# Designing a minibinder against a DUF2442 domain

The target is a bacterial DUF2442 domain-containing protein.

Target sequence: MVRVRSVEIEPNFHLRLTFTNGETRCFDMRPYLDLPVFRRLRDPAFFALAHVEYGTVVWPGAIDIAPETLYERSMAVVRTETSHHA

Starting binder: QRLSADELIDRFHRDHFAFQMRGEQSVEEILAFANRWYEENGLDARLEPPAGPGLYEEALATFRRRVMAAIKERARQ

Modelled complex:
Amino acid sequence: MVRVRSVEIEPNFHLRLTFTNGETRCFDMRPYLDLPVFRRLRDPAFFALAHVEYGTVVWPGAIDIAPETLYERSMAVVRTETSHHA
Amino acid sequence: QRLSADELIDRFHRDHFAFQMRGEQSVEEILAFANRWYEENGLDARLEPPAGPGLYEEALATFRRRVMAAIKERARQ
Repeated sequence: MVRVRSVEIEPNFHLRLTFTNGETRCFDMRPYLDLPVFRRLRDPAFFALAHVEYGTVVWPGAIDIAPETLYERSMAVVRTETSHHA
Repeated sequence: QRLSADELIDRFHRDHFAFQMRGEQSVEEILAFANRWYEENGLDARLEPPAGPGLYEEALATFRRRVMAAIKERARQ
């Protein structure tokens, strides 16, 4: 089972996640903010309190989201090489 | 024989999220889900009805907290 190894906060309620399989992915939390359990996350200061606990992302108050959802619904972070042209 | 800490973590994340995705639940539905989940997964715990108003979020938080405590205990053997 893939699990979250680290989380970083990005703008617009996005999470930058690394997973135990070595992937880095970006997850858009906005579709979930309408659920009662996630409503507090609409406060950016509260959203920023995300941390990893037992292989997934957790917020204060034991608010969490399944690691399969984080993985399956995230977008792979494309390795970016800035093209330099002379 | 018993579910490992890793197996409990995986089951909890899946089942807890699936329950949350069903929409708003009453305190009674949360208690029933939590107590059935404890029993089915061999955890010696019980979620009690909250004494005050507006406590379904607190009920879910208490459920998760107790599951994580049980998982931590099993990781120790």

All structures and binding outcomes here come from computation, not from measurement.

## The helix 1 and helix 3 faces

Q: In the starting template, Arg14 forms a salt bridge with target Glu68, and Arg64 with target Glu53 and Asp64. What follows from Arg14 to Ala with Arg64 to Asp?

A: This variant is predicted to be harmful and cannot be docked reliably. Both substitutions remove positive charge facing acidic residues, a likely cost.

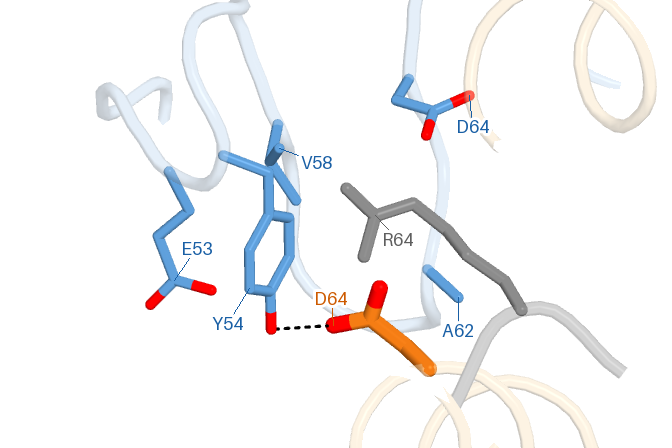
Arg64 to Asp near target Glu53 and Asp64, with the old side chain gray, the new one orange and target residues blue. Dashes in these pictures mark polar contacts in a single prediction; some don't hold up in repeat predictions, and the text doesn't count them.

Q: His16 hydrogen-bonds to target Asp64, while Lys72 grazes target Tyr54. How do His16 to Asn and Lys72 to Leu fare?

A: Together they are predicted to be harmful, leaving the binding mode uncertain. The shorter Asn may not reach the target's aspartate.

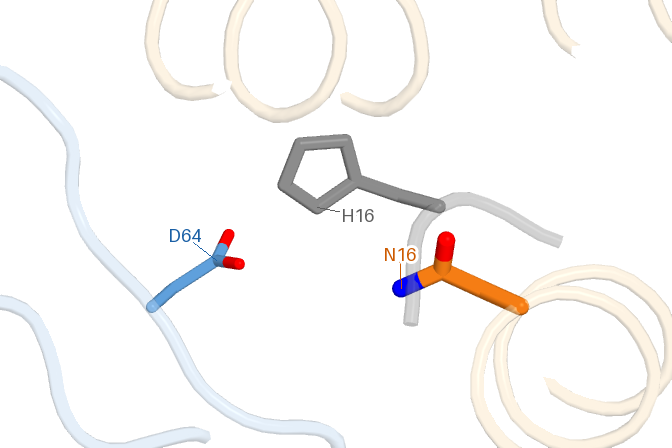
His16 to Asn beside target Asp64.

Q: Phe17 nestles among target Tyr32, Phe38, Ile65, Ala66 and Thr69. What does Phe17 to Ile do?

A: The substitution is predicted to be harmful, and no dependable complex emerges. A smaller, branched side chain probably fills this largely hydrophobic pocket less well than a ring.

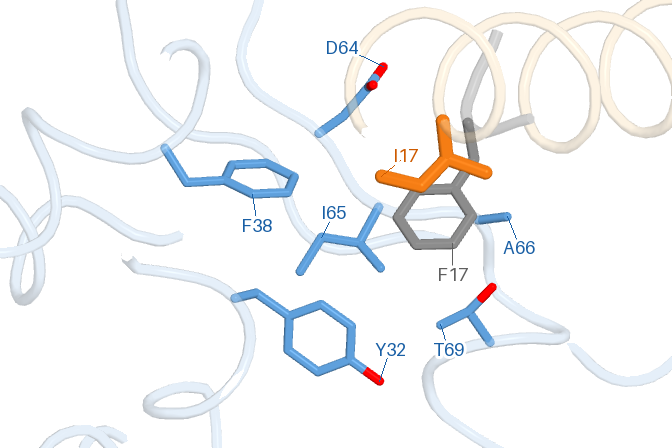
Phe17 to Ile among target Tyr32, Phe38, Ile65, Ala66 and Thr69.

Q: Asp6 holds target Arg3 through a salt bridge and a backbone hydrogen bond. What about Asp6 to Trp?

A: It is predicted to be helpful, and this variant becomes the template. Trp6 lies against target Arg3 and Tyr54, so its broad ring apparently outweighs the lost polar bonds.

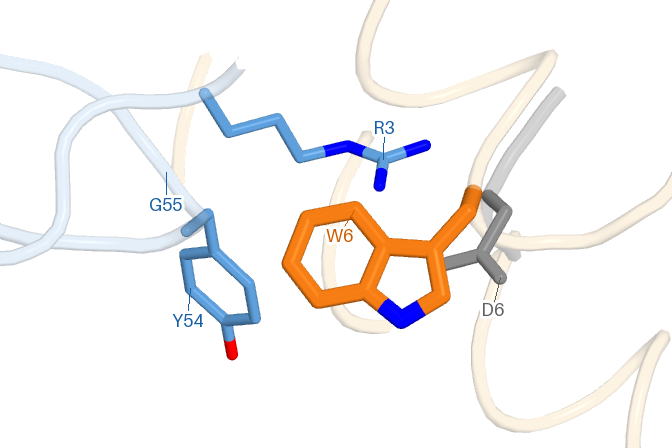
Asp6 to Trp near target Arg3, Tyr54 and Gly55.

Q: His13 contacts target Tyr54, Thr56 and Pro67, and Gln20 meets target Val37. What comes of His13 to Arg with Gln20 to Thr?

A: The pair is predicted to be very harmful, with no trustworthy placement. Arg may be too long for the histidine's niche, though Thr could also be responsible.

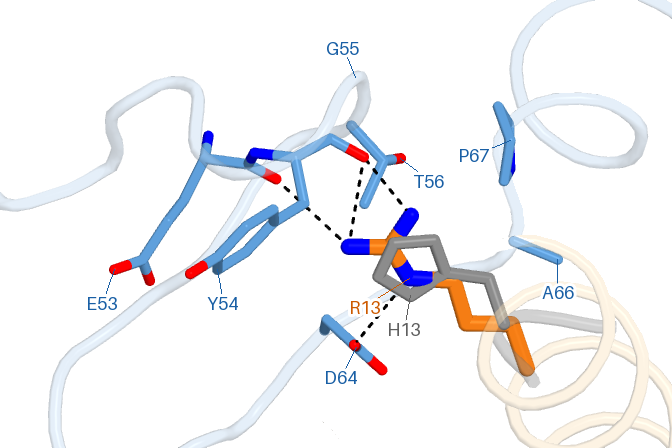
His13 to Arg near target Tyr54, Thr56 and Pro67.

Q: Ala61 skims target Gly61 and Ala62, and Met68 rests on target Tyr54. How does the binder take Ala61 to Tyr and Met68 to Arg?

A: These are predicted to be very harmful, and the docking becomes unreliable. Tyr might crowd the target's loop, or Arg might spoil a nonpolar contact.

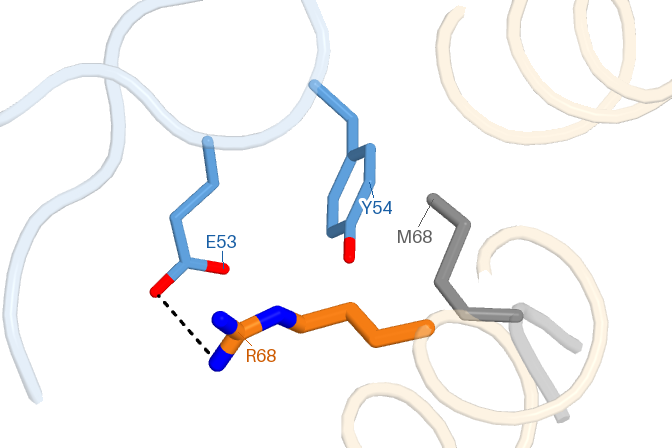
Met68 to Arg beside target Glu53 and Tyr54.

Q: His16 and Arg64 both bond to target Asp64, and Arg64 also engages target Glu53. What happens with His16 to Phe and Arg64 to Tyr?

A: The variant is predicted to be harmful and lacks a settled position. Phe cannot donate the hydrogen bond and Tyr cannot form the salt bridges, so the acidic patch is probably left poorly paired.

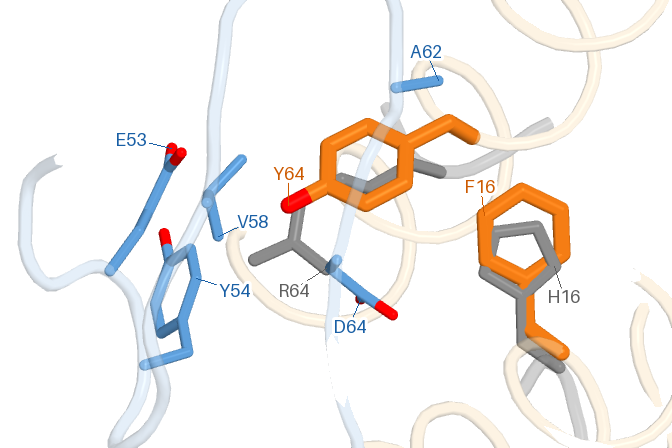
Arg64 to Tyr and His16 to Phe near target Glu53 and Asp64.

Q: Met21 touches target Tyr32 and Leu35, while Lys72 now hydrogen-bonds to target Tyr54. What of Met21 to Phe with Lys72 to Val?

A: The combination is predicted to be very harmful, and its geometry is uncertain. A rigid ring may fit worse than flexible Met, and Val's side chain cannot hydrogen-bond.

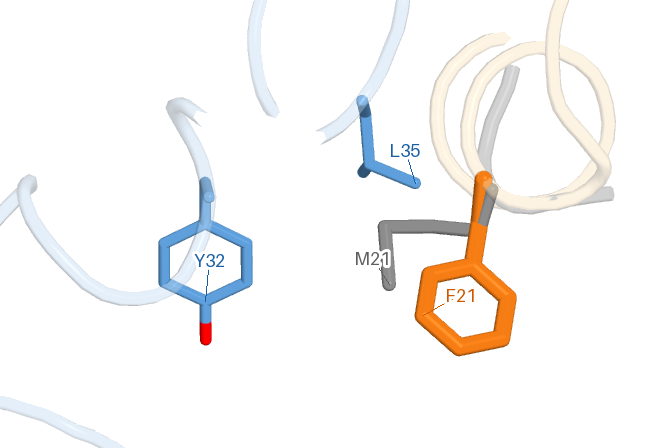
Met21 to Phe near target Tyr32 and Leu35, with the variant laid onto the template's pose.

Q: Arg14 pairs with target Glu68, and Lys72 bonds to target Tyr54. How do Arg14 to His and Lys72 to Glu compare?

A: They are predicted to be helpful, and both enter the template. His14 and Glu72 hydrogen-bond to those same partners, and His13 gains contact with target Asp64. Neither position seems to require positive charge, although the credit cannot be divided.

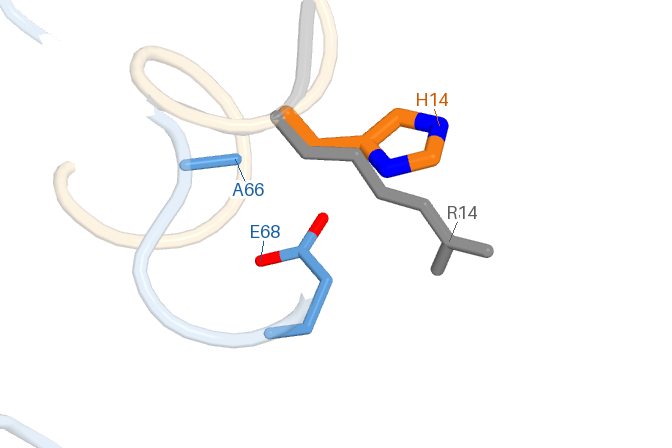
Arg14 to His near target Ala66 and Glu68.

Q: His13 sits against target Tyr54, Thr56, Asp64 and Pro67. Loop residue Glu24 touches target Pro36 and pairs with target Arg39. What results from His13 to Arg with Glu24 to Pro?

A: This variant is predicted to be very harmful, without a credible docked structure. Arg13 again comes under suspicion, but Pro also removes a charge and constrains the loop.

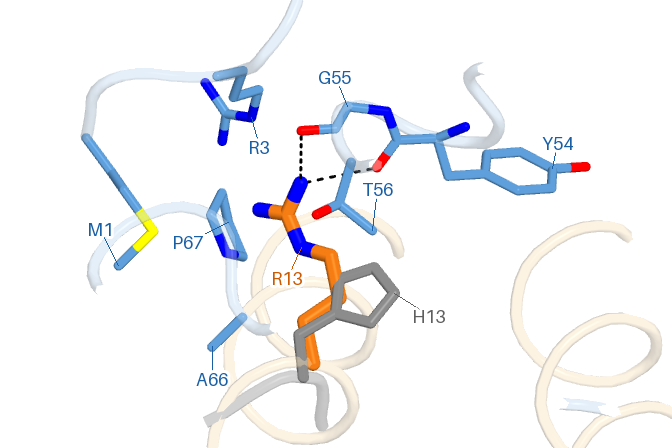
His13 to Arg near target Tyr54, Thr56 and Pro67.

## Behind and beside the contact surface

Q: Neither Trp37 in helix 2 nor Thr62 in helix 3 steadily touches the target. What do Trp37 to Phe and Thr62 to Ser do?

A: They are predicted to be very helpful and join the template. Neither new residue makes a steady contact, but Gln20 and Arg64 gain hydrogen bonds to the backbone of target Asp64 and Glu53, respectively, and Phe63 reaches target Ala62. His13 loses target Asp64, and Met21 loses target Tyr32. The smaller side chains may let the helices settle differently.

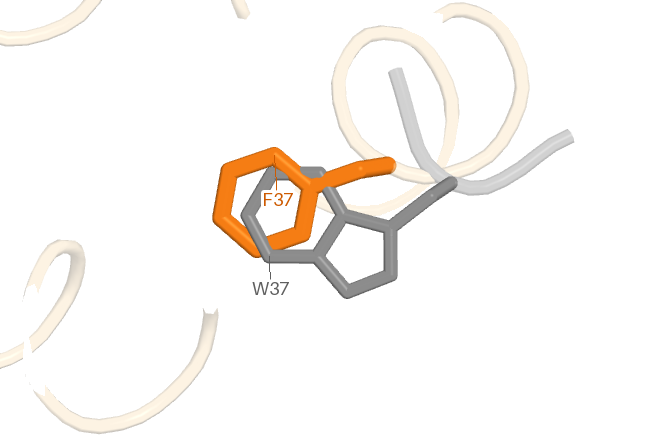
Trp37 to Phe, with no target residue close enough to draw.

Q: Binder Gly54 has no steady target contact, and Leu60 only brushes target Gly61 and Ala62. What about Gly54 to Glu with Leu60 to Arg?

A: Predicted to be helpful, both pass into the template. The contacts are essentially unchanged and do not explain the gain.

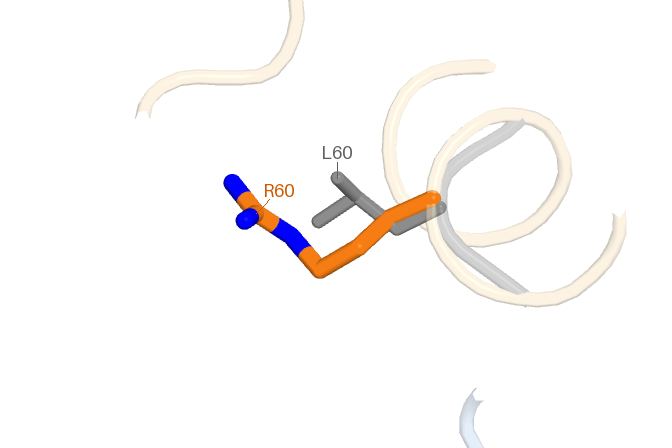
Leu60 to Arg, with no target residue near enough to show.

Q: Glu24 leans on target Pro36, and Ala61 lies just within reach of target Gly61 and Ala62. How do Glu24 to Asp and Ala61 to Val fare?

A: The pair is predicted to be harmless but no improvement, so the template stays. Asp24 loses the proline contact, Val61 meets target Gly61, and Gln20 adds a hydrogen bond to target Asp64. Small gains and losses may cancel.

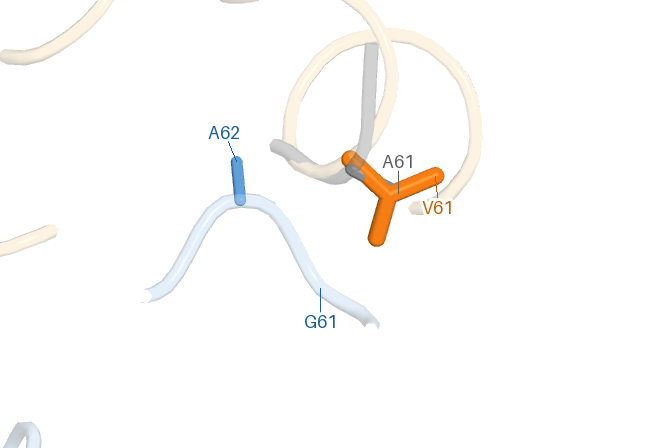
Ala61 to Val beside target Gly61 and Ala62.

## Around target Asp64, Tyr54 and Ala62

Q: Gln20 touches target Val37 and bonds to the backbone of target Asp64, while Arg64 bridges target Glu53 and Asp64. What follows from Gln20 to Trp with Arg64 to Tyr?

A: This is predicted to be very harmful. Trp20 adds contact with target Phe38, and Tyr64 rests against target Ala62 and Asp64, but position 64's salt bridges and backbone hydrogen bond vanish. Added bulk seemingly cannot replace that charge pairing.

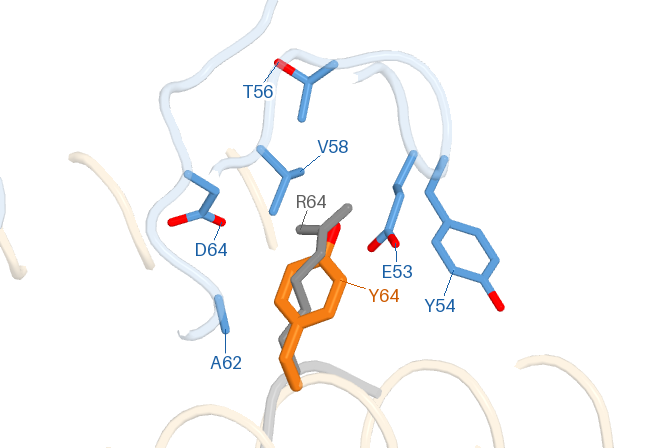
Arg64 to Tyr near target Glu53, Val58, Ala62 and Asp64.

Q: Trp6 covers target Arg3, Tyr54 and Gly55, and Gln20 spans target Val37 and Asp64. What happens with Trp6 to Asp and Gln20 to Lys?

A: The variant is predicted to be very harmful, even though Asp6 regains its salt bridge to target Arg3 and Lys20 forms one with target Asp64. Since Trp6 helped on its own, its loss probably contributes.

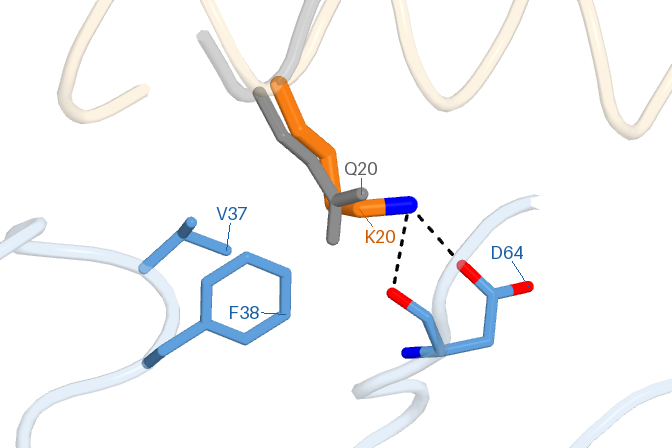
Gln20 to Lys near target Val37, Phe38 and Asp64.

Q: Met68 lies against target Tyr54. What does Met68 to Trp do?

A: Even alone, it is predicted to be very harmful. Trp68 still touches the tyrosine, but Glu72 no longer rests on that ring, and Arg64 loses its backbone hydrogen bond to target Glu53. The larger side chain may shift helix 3.

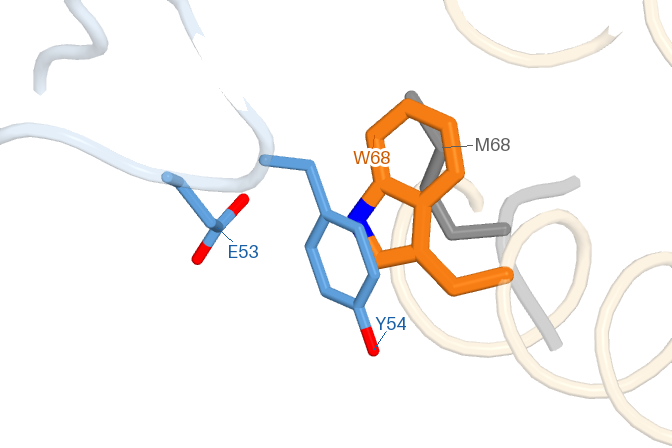
Met68 to Trp beside target Glu53 and Tyr54.

Q: Phe63 contacts target Ala62. How does Phe63 to Met fare?

A: The substitution is predicted to be harmful. Met63 has no steady target contact, and although Arg60 now bonds to the backbone of target Gly61, Arg64 loses its packing against target Val58 and Asp64. The ring may help position the neighboring arginine.

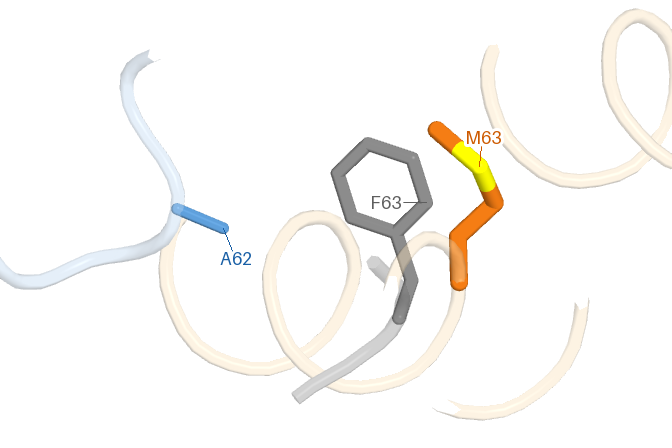
Phe63 to Met beside target Ala62.

## What this target wants

The best design carries Trp6, His14, Phe37, Glu54, Arg60, Ser62 and Glu72. It is predicted to be much better than the starting binder, with a confidently modelled interface.

Final binder: QRLSAWELIDRFHHDHFAFQMRGEQSVEEILAFANRFYEENGLDARLEPPAGPELYEEARASFRRRVMAAIEERARQ

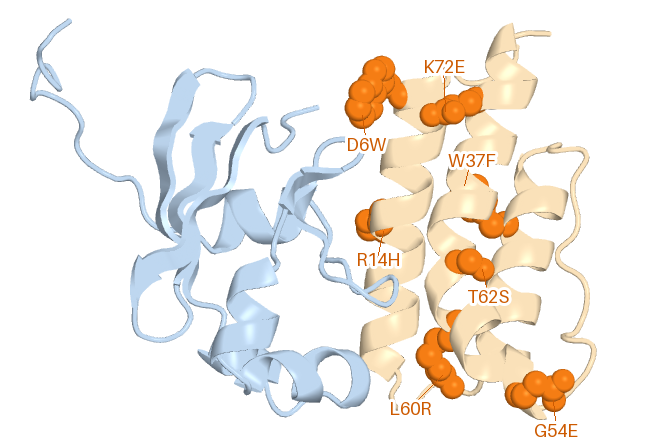
The final complex, with the target pale blue, the binder pale orange and side chains that differ from the start as orange spheres.

The predictions favor aromatic rings at binder positions 6, 17 and 63: Trp across target Arg3 and Tyr54, Phe in the pocket by target Tyr32 and Phe38, and Phe against target Ala62. Target Tyr54 suits flexible Met at binder position 68, with a hydrogen-bonding residue at 72.

With less certainty, because these substitutions came in pairs, they favor Arg64, His16 and Gln20 facing the target's acidic Glu53 and Asp64, compact His13, flexible Met21, and a hydrogen-bond donor at 14 for target Glu68. Behind the interface, they prefer the smaller Phe37 and Ser62 together.

On these predictions, avoid removing the positive charge at binder position 64, replacing the rings at 17 or 63 with aliphatic side chains, putting Arg at 13 or Trp at 68, and trading Trp6 for a salt bridge.